The target is a response regulator transcription factor from Sphingobacterium, possibly just one domain of the full protein.

Target sequence: MEKVNIAIISNVRKLRCAYRILFDQDAQSPARIVLEGPSIETFGGKIDSLGKIDFLFLDYRLVLNNTALFFSLLNDYFPRTPIFLIVDKQHFKEAQRCTNYIKAFLSTDLHPAQLFSSIRETAKCHSYF

The site centers on a target helix that presents positively charged Arg13, Lys14 and Arg16, followed by a mostly nonpolar stretch including Cys17, Ala18, Ile21 and Leu22. Beside it lies a target loop around Thr108 and Asp109.

The starting design is an 88-residue minibinder: NKLKVESDDFLINVAASAFMNVYKEANGGDADDFNFDDELEEVMKLLKKLEEIDDDDDDDDEQYEKILKIYLEIIDIAKKIVEERKKQ

This is the structural model for those sequences.
């Protein structure tokens, strides 16, 4: 099974590093990070040259203040790409305003094996299209 | 798996899970016959060190390399346990 390509946008370096390490260092990883950075502007011009992005991992911190505007901008960069919103348990209620824009929430206390299972399950459904 | 780690910090969860996967392999037999409490104490110190890393203004590659180095030290402890078990 070919690995899914993930772009990650988060203003928290430690969080981006954690996902890079998880996917790069675990042989059972169903995914790889092909783009990562602190903001959507990081990716200007690079998206067309990198091929298909299967999933977008997005930090909730980036979308709370201007939710509709930010998701509109994301759609310009990543049209029809499923978005997973990264959020910690303490801020999950605030992030609910994003529900209609995203495929699912990703909790920061999620066990890595559960994350892998979620990625595999979503990839099966997505490839059916 | 006897060691569970819960943290707000996803990096800690990633590192602890990776250690436990290797540690579980080394303890596929009877873990009570080996004393590696010193190794586990060292791992807990390294996990605390990862938790205490702040985002600074250094570039992302420097931060990644700092974190990866500590992560690999944690995994090396697990590999040493596996090697000790093979010497039985």
């Amino acid at each position: 099974m070919e690995k899914v390509n993930i772009a990650i946008i988060s203003n928290v370096r430690k969080l981006r590093c954690a996902y890079r390490i998880l996917f790069d260092q675990d042989a059972q990883s169903p995914a790889r990070i092909v783009l990562e950075g602190p903001s959507i502007e990081t990716f200007g011009g690079k998206i067309d040259s990198l091929g298909k992005i299967d999933f977008l991992f997005l930090d909730y911190r980036l979308v709370l203040n201007n939710t509709a505007l930010f998701f509109s901008l994301l759609n310009d960069y990543f049209p029809r790409t499923p978005i997973f919103l990264i959020v910690d348990k303490q801020h999950f209620k605030e992030a609910q305003r994003c529900t209609n824009y995203i495929k699912a929430f990703l909790s920061t206390d999620l066990h890595p094996a559960q994350l892998f299972s979620s990625i595999r399950e979503t990839a099966k459904c997505h490839s059916y299209f | 798996n006897k060691l569970k780690v819960e943290s707000d910090d996803f990096l800690i969860n990633v590192a602890a899970s990776a250690f436990m996967n290797v540690y579980k392999e080394a303890n596929g037999g009877d873990a009570d016959d080996f004393n590696f409490d010193d190794e586990l104490e060292e791992v807990m110190k390294l996990l605390k060190k990862l938790e205490e890393i702040d985002d600074d203004d250094d570039d992302d590659d420097e931060q990644y390399e700092k974190i990866l180095k500590i992560y690999l030290e944690i995994i090396d402890i697990a590999k040493k346990i596996v090697e000790e078990r093979k010497k039985q």

Every structure and outcome here is computed, and no statement about binding has been tested by experiment. In each round, a script makes several swaps in the incumbent, the best binder so far, and the result is compared with that incumbent. Swaps always refer to binder residues.

## Round 1

What happens with Asn13Asp, Asp56Glu, Asp60Ser and Tyr71Trp? Predicted binding is sharply reduced, and the model cannot place the binder reliably. In the incumbent, Asn13 hydrogen-bonds to the backbone of target Thr108, Asp60 forms salt bridges with target Arg13 and Arg16, and Tyr71 rests on target Ile21 and Gln25. Asp56 has no lasting contact. Serine lacks the charge for those bridges and tryptophan needs more room, so either could contribute.

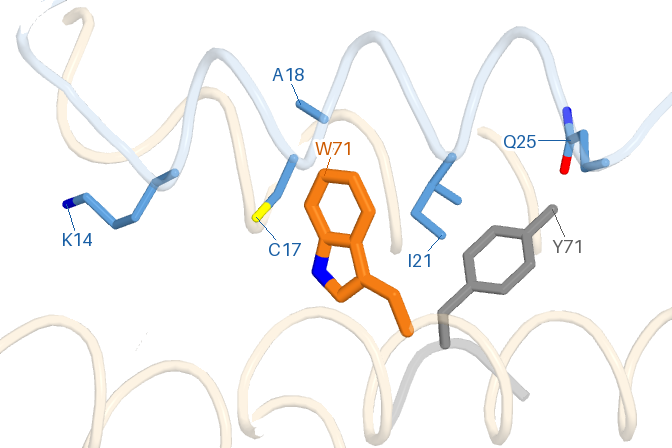
Tyr71Trp near target Ile21 and Gln25, with the old side chain gray, the new one orange and target residues blue. These views use one predicted model apiece and draw its polar contacts as dashes; the text counts only contacts that most of the models share.

## Round 2

How do Asp8Gln, Asp9Glu, Leu11Met and Asn13Asp fare? The calculation strongly disfavors them and settles on no dependable pose. Asp8 only grazes the target, but Asp9 pairs with target Lys14, and Leu11 lies against that lysine and target Ala18. Aspartate at 13 cannot donate a side-chain hydrogen bond as asparagine can, a possible cost shared with the previous round.

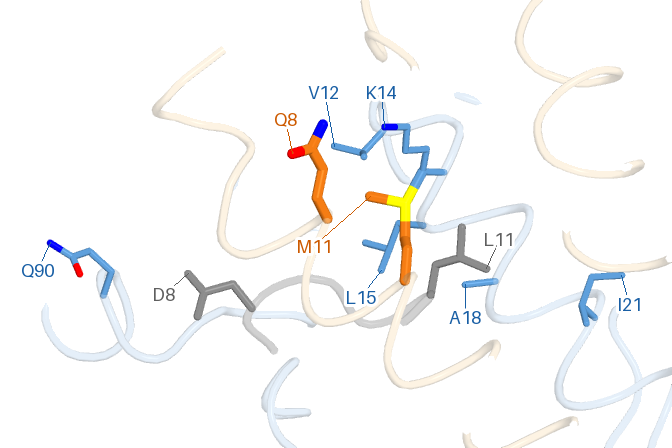
Leu11Met and Asp8Gln, with target Lys14, Ala18 and Gln90.

## Round 3

What about Phe10Met, Ser17Arg, Glu51Asp and Leu72Met? This variant is far less likely to bind, by the model, and its position is uncertain. Phe10 in the first helix covers target Leu15, Ala18, Tyr19, Leu22 and Thr108, a patch that flexible methionine may fill less well. Arginine adds bulk where Ser17 meets target Pro112. Glu51 binds target Lys14 through its backbone, and Leu72 is peripheral.

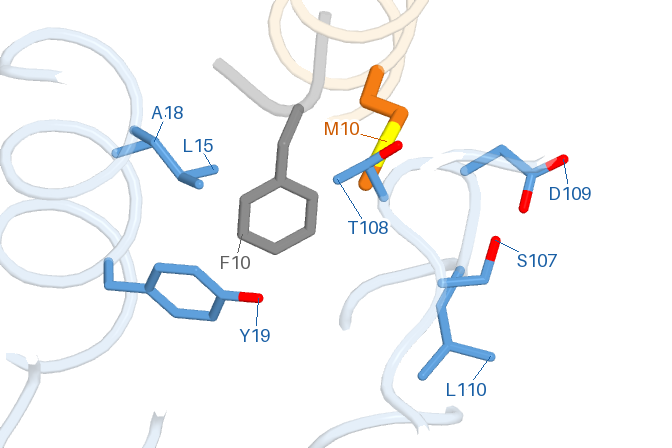
Phe10Met, overlaid on the earlier pose, with target Leu15, Tyr19 and Thr108.

## Round 4

What follows from Val14Ile, Ile53Arg, Tyr64Phe and Leu68Ile? They are expected to reduce affinity greatly, and no trustworthy complex emerges. Val14 sits against target Leu22, Tyr64 against target Cys17, Arg20 and Ile21, and Leu68 against target Gln25, so modest changes of shape could matter. The backbone of Ile53 bonds to target Lys14, whose charge an arginine might repel.

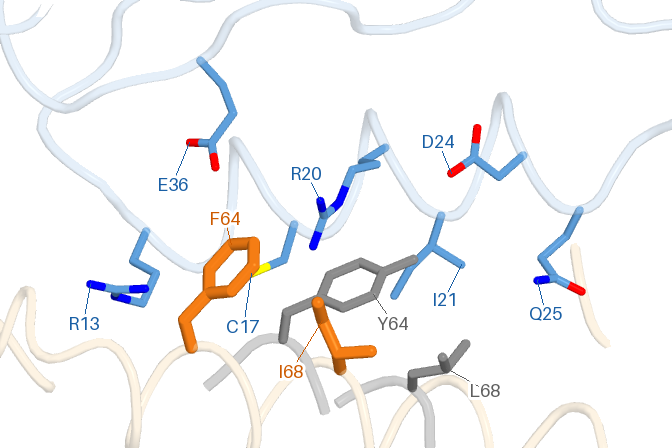
Tyr64Phe and Leu68Ile, with target Cys17, Arg20, Ile21 and Gln25.

## Round 5

How does the model treat Ser17Gln, Asp57Leu, Asp60Asn and Tyr64Arg? Predicted binding falls steeply, leaving no reliable arrangement to inspect. Asp57 has no regular partner, while glutamine enlarges the residue beside target Pro112. Neutralizing Asp60 removes the countercharge for target Arg13 and Arg16, and Arg64 replaces a ring with a positive group near target Arg20. Both plausibly suit this basic surface poorly.

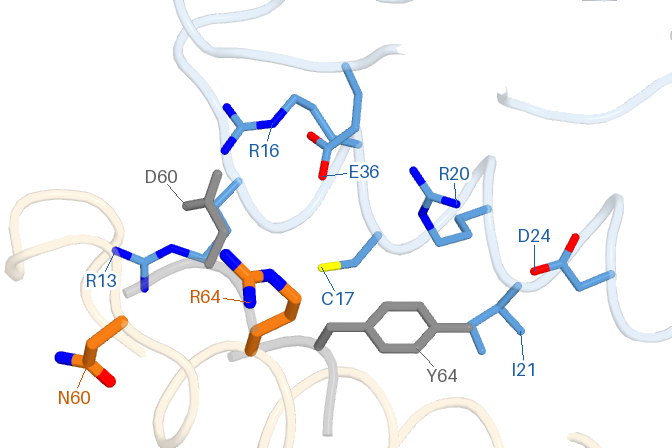
Tyr64Arg and Asp60Asn, with target Arg13, Arg16 and Arg20.

## Round 6

What comes of Glu51Asp, Asp55His, Asp58Asn and Tyr71Leu? The set is heavily disfavored by the calculation, which again cannot dock it convincingly. Glu51 and Asp58 use their backbones to bond with target Lys14 and Arg13, respectively, and Asp55 leans on that arginine. The swaps may cost electrostatic attraction there, or packing where the ring of Tyr71 meets target Ile21 and Gln25.

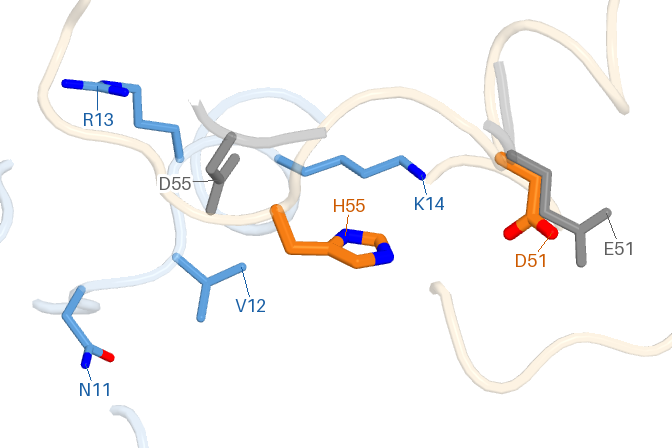
Asp55His and Glu51Asp, overlaid on the earlier pose, with target Arg13 and Lys14.

## Round 7

What do Asn13His, Ser17Ala and Gln63Met do? Predicted binding is improved, and this variant becomes the incumbent. His13 trades the hydrogen bond to target Thr108 for packing on target Asp109. Ala17 touches target His111 as well as Pro112. In the third helix, Gln63 met only target Arg13, whereas Met63 also reaches target Lys14 and Cys17.

Phe10 loses touch with target Ala18. Methionine plausibly suits the cysteine and the hydrocarbon stems of the basic residues, but the credit belongs to the whole set.

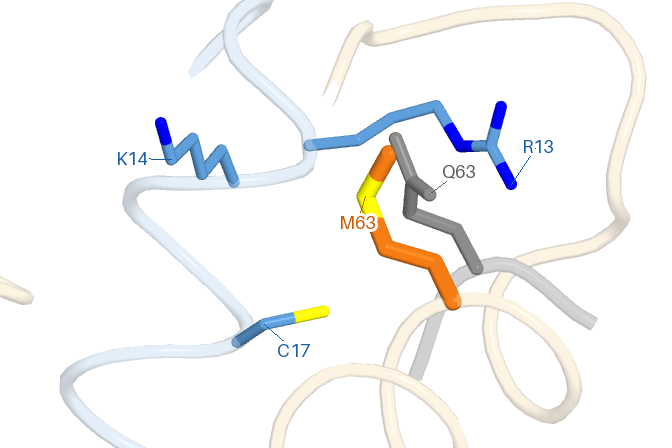
Gln63Met, with target Arg13, Lys14 and Cys17.

## Round 8

What is the effect of Ala18Gly, Asp58Tyr, Ile67Leu and Ile81Val? They are expected to enhance affinity, and all are carried forward in a new incumbent. Ile67 lay on target Cys17 and Ile21, while the differently branched Leu67 lies on target Lys14 and Cys17. Tyr58 keeps the backbone bond to target Arg13, and positions 18 and 81 make no sustained contact.

Elsewhere, Asn21 gains a hydrogen bond to target Asp26, Ile53 a backbone bond to target Lys14, and Asp55 contact with target Val12, while Phe10 leaves target Leu15. This suggests a small resettling that cannot be traced to one swap.

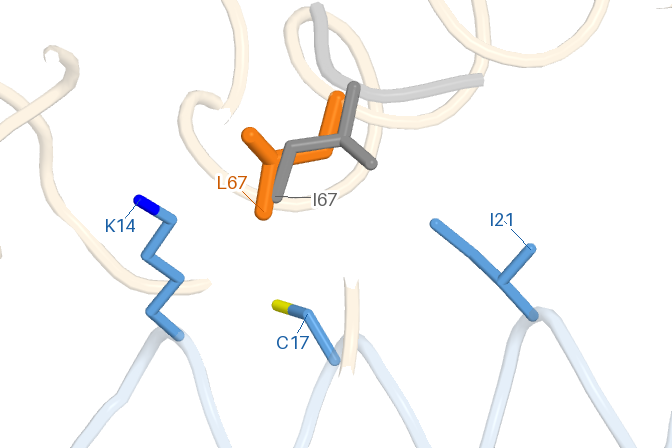
Ile67Leu, with target Lys14, Cys17 and Ile21.

## Round 9

Where do Asp9Thr, Leu50Met, Glu51Arg and Asp60Asn lead? The variant is less likely to bind, by the model, so the incumbent stays. Thr9 loses the salt bridge to target Lys14. Asn60 hydrogen-bonds to target Arg16 and Glu36 in place of the bridges to target Arg13 and Arg16. Positions 50 and 51 keep their backbone bonds to target Lys14, so lost charge pairing is a reasonable suspect, though Phe10 also leaves target Leu22.

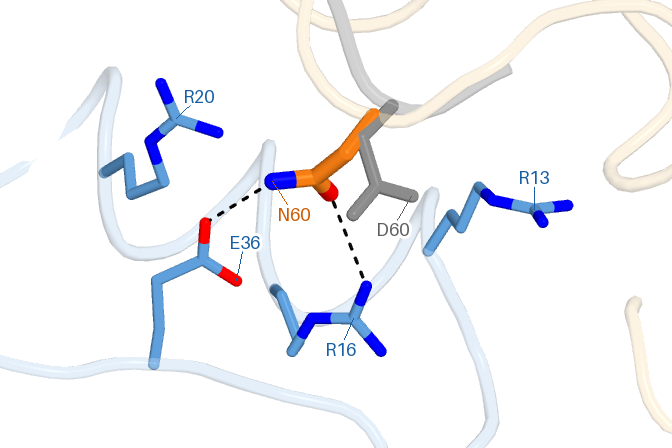
Asp60Asn, with target Arg13, Arg16 and Glu36.

## Round 10

How do Asp8Pro, His13Asn, Gly18Ala and Asp33Gly compare? Predicted binding is greatly reduced. Asp8, despite sitting near the like charge of target Asp88, makes a backbone hydrogen bond to target Thr108. Proline, which has no backbone NH, loses it, and Asn13 only brushes target Asp109 where histidine packed. Positions 18 and 33 remain out of contact, but Asn21 loses target Asp26. A looser hold on the target loop may be responsible.

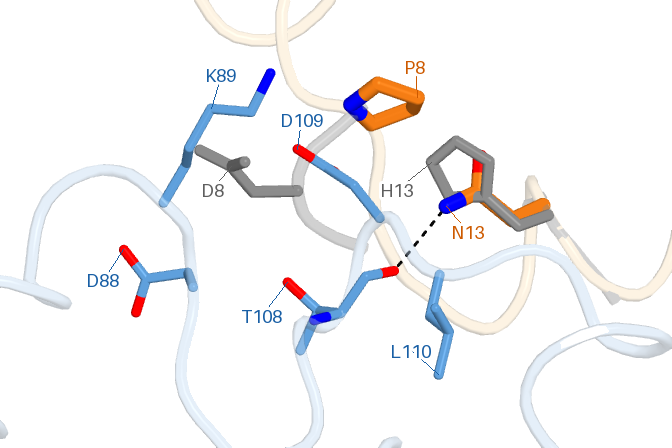
Asp8Pro and His13Asn, with target Asp88, Thr108 and Asp109.

## Round 11

What happens with Phe10Trp, Leu11Ala, Glu51Pro and Glu52Arg? The calculation disfavors them by a wide margin, and the binder shifts. Phe10 packed on target Tyr19, Leu22 and Thr108, but Trp10 meets target Lys14 instead, perhaps because it is too large for the old spot. Ala11 loses target Lys14 and Ala18, Pro51 loses the backbone bond to that lysine, and Arg52 is out of reach. The Asp9 salt bridge also disappears.

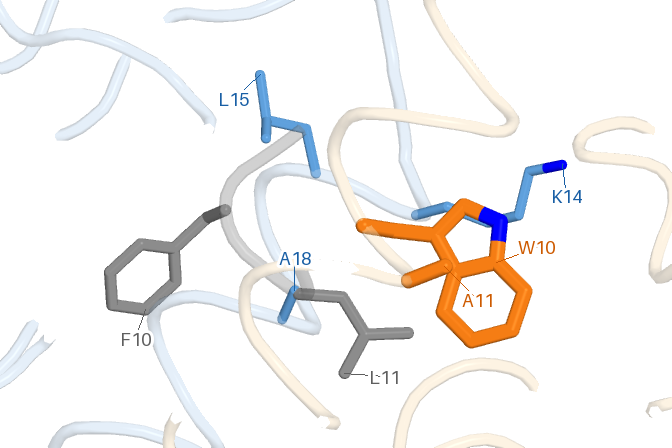
Phe10Trp and Leu11Ala near target Lys14, Leu15 and Ala18, with the old binder overlaid on the new pose.

## Round 12

What about Asp8Ser, Ile12Val and His13Asn? They are expected to reduce affinity. Ser8 loses the backbone bond to target Thr108, Asn13 again gives up the packing on target Asp109, and position 12 stays clear of the target. As in round 10, Phe10 regains target Leu15 and Ala18 without rescuing the prediction, which suggests that the hold on the loop matters more.

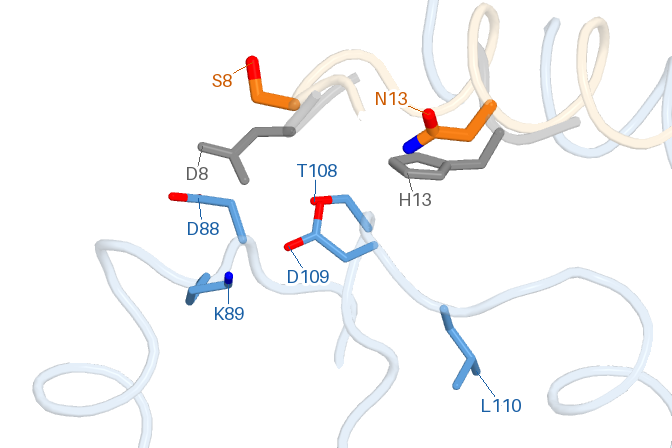
Asp8Ser and His13Asn, with target Asp88, Thr108 and Asp109.

## Round 13

How do Val14Ile, Asp59Gln and Met63Ile fare? Predicted binding drops markedly. Ile14 adds target Ala18 to its contact with target Leu22, and position 59 stays marginal. The shorter, branched Ile63 loses target Arg13 and only skims target Cys17. Asp60's bridge to target Arg16 goes too, as do the hydrogen bonds from Asn21 and Tyr64 to target Asp26 and Asp24. Added bulk at 14 or lost reach at 63 could unsettle the fit.

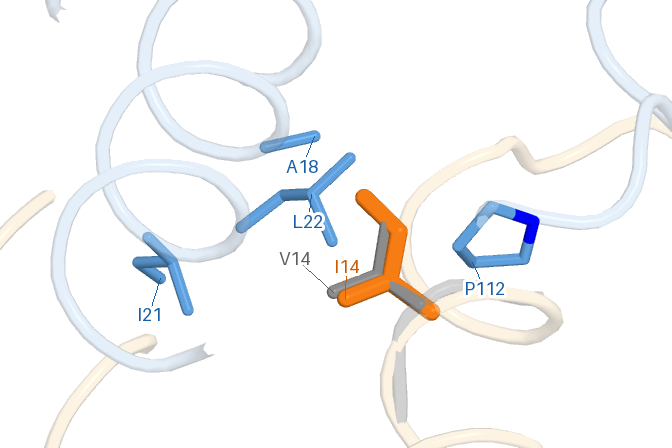
Val14Ile, with target Ala18, Ile21 and Leu22.

## Round 14

What follows from Asp9Gln, Leu11Ser, His13Gln and Asn21Gln? By the model, the variant is much less likely to bind. Neutral Gln9 loses the bridge to target Lys14, and small, polar Ser11 keeps only target Ala18. Gln21 loses the bond to target Asp26, and Asp8 its bond to target Thr108. Gln13 still packs on target Asp109 and adds a hydrogen bond to its backbone, apparently too little to compensate.

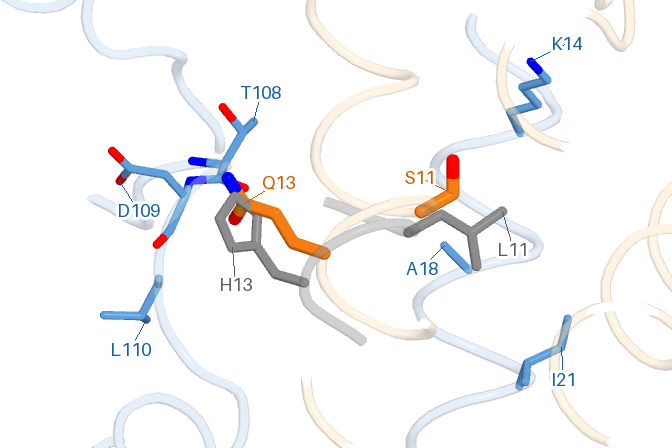
His13Gln and Leu11Ser, with target Lys14, Ala18 and Asp109.

## Round 15

What do Leu11Phe, Glu52Gln and Ile53Arg do? They are expected to reduce affinity substantially. Phe11 keeps target Lys14 and Ala18 and also reaches target Ile21, while Gln52 loses only a faint touch. However, the backbone bonds from positions 51 and 53 to target Lys14 vanish, along with that from Asp55 to target Arg13. Either the larger ring or the new positive charge may disturb the binder loop that cups these residues.

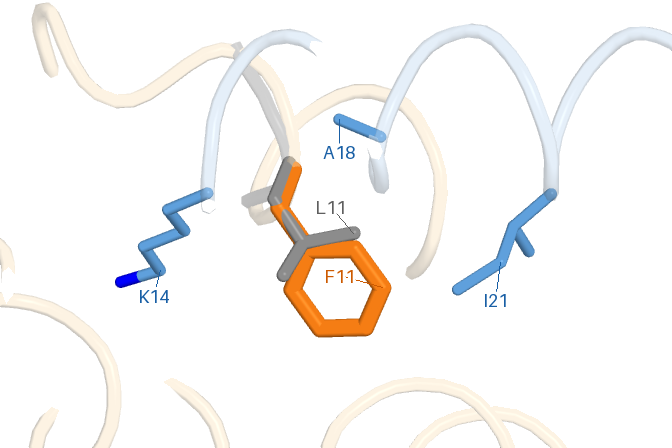
Leu11Phe, with target Lys14, Ala18 and Ile21.

## Round 16

How does the model treat Ser7Lys, Phe10Leu and His13Tyr? Predicted binding is far weaker. Lys7 loses serine's slight touch on the target loop, and Tyr13 packs on target Asp109 as histidine did. Leu10 keeps the backbone bond to target Thr108 and contact with target Tyr19, but exchanges packing on target Leu22 and Thr108 for Leu15 and Ala18. The missing ring may matter, though these changes do not clearly explain so large a drop.

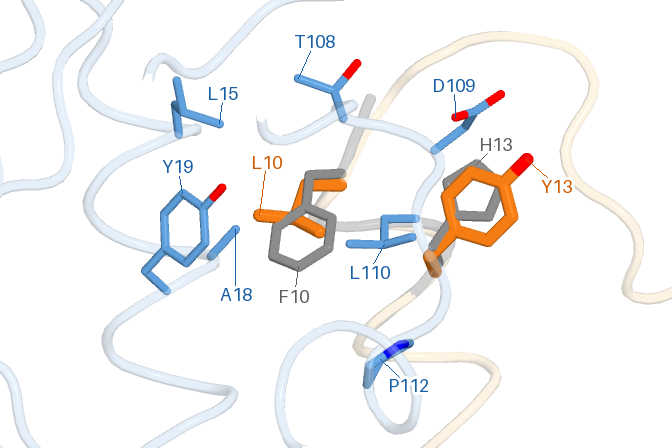
Phe10Leu and His13Tyr, with target Leu15, Tyr19, Thr108 and Asp109.

## Round 17

What comes of Asp8Glu, Asp55Leu, Asp59Glu and Leu72Ile? Predicted binding is essentially unchanged, and the incumbent is kept. The longer Glu8 retains the backbone bond to target Thr108 and adds hydrogen bonds to that residue and the backbone of target Lys89, while nearing the like charge of target Asp109. Leu55 packs on target Lys14 but loses aspartate's bonds to the backbone of target Arg13 and Lys14. Positions 59 and 72 stay peripheral, so gains and losses may cancel.

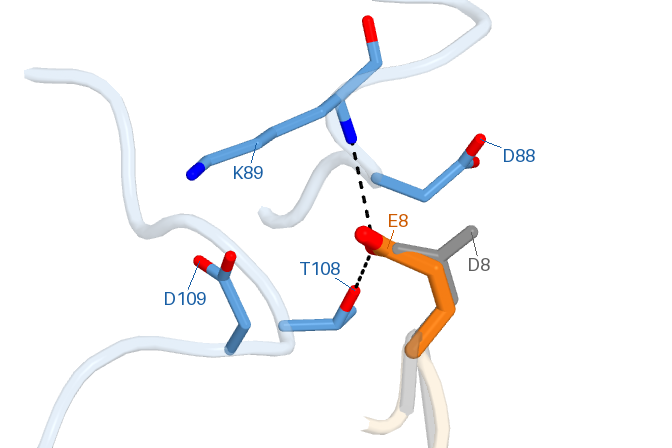
Asp8Glu, with target Asp88, Lys89, Thr108 and Asp109.

## Round 18

Where do Ser7Gly, Asp8Glu, Leu68Phe and Leu72Gly lead? The set is disfavored by the calculation. Glu8 makes the same hydrogen bonds as in the previous round, and Phe68 meets target Ile21 and Gln25 as leucine did. The glycines shed only faint contacts, while Tyr64 loses its bond to target Asp24. The contacts explain little, although glycine at 72 could loosen the third helix.

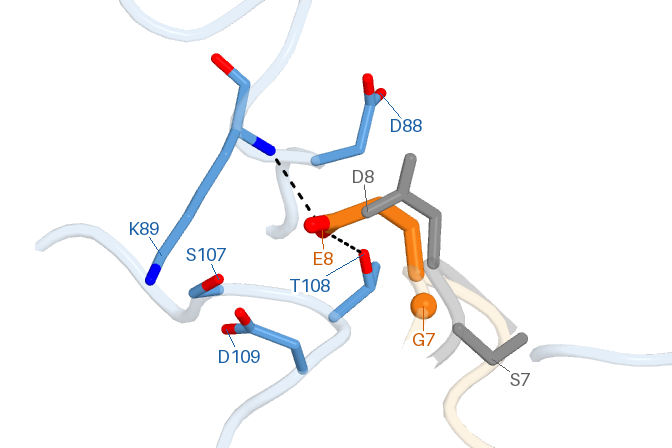
Asp8Glu and Ser7Gly, with target Lys89, Thr108 and Asp109.

## The overall best

The round 8 design is the best, with a confidently modelled interface and predicted binding far above the start. It carries Asn13His, Ser17Ala, Ala18Gly, Asp58Tyr, Gln63Met, Ile67Leu and Ile81Val.

Final sequence: NKLKVESDDFLIHVAAAGFMNVYKEANGGDADDFNFDDELEEVMKLLKKLEEIDDDDYDDDEMYEKLLKIYLEIIDIAKKVVEERKKQ

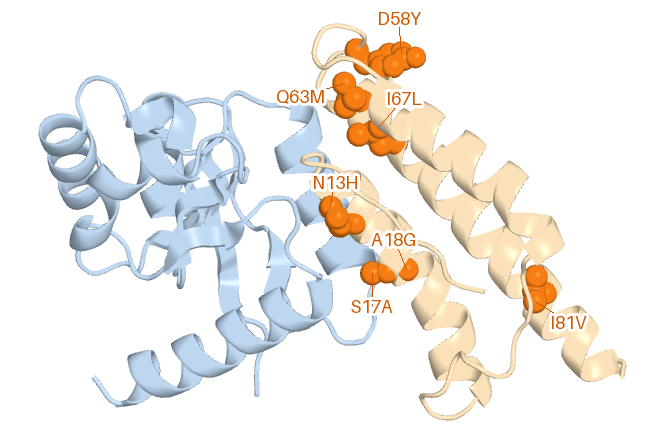
The final complex, with the target pale blue, the binder pale orange and side chains that differ from the start as orange spheres.

## What this target wants

Because swaps always came in groups, the preferences at individual positions are inferences. Along the binder's first helix, the predictions favor Phe10 against target Tyr19, Leu22 and Thr108, flanked by medium-sized nonpolar Leu11 and Val14. They also favor histidine at 13 against target Asp109, a small residue at 17 beside target Pro112, and Asn21 bonding to target Asp26. Just before this helix, aspartate or glutamate at 8 preserves the modelled backbone bond to target Thr108.

Around target Arg13, Lys14 and Arg16, the predictions favor acids at binder positions 9 and 60, together with backbone hydrogen bonds from positions 50, 51, 53, 55 and 58. In the third helix, they favor nonpolar Met63 and Leu67 over target Cys17, with Tyr64, Leu68 and Tyr71 covering target Ile21.

The calculation disfavors sets that neutralize Asp9 or Asp60, put arginine near the target's basic residues, replace Phe10 or Leu11, or enlarge Val14. An extra contact is a poor trade, in these predictions, when it comes with the loss of the salt bridges and backbone bonds that hold the binder in place.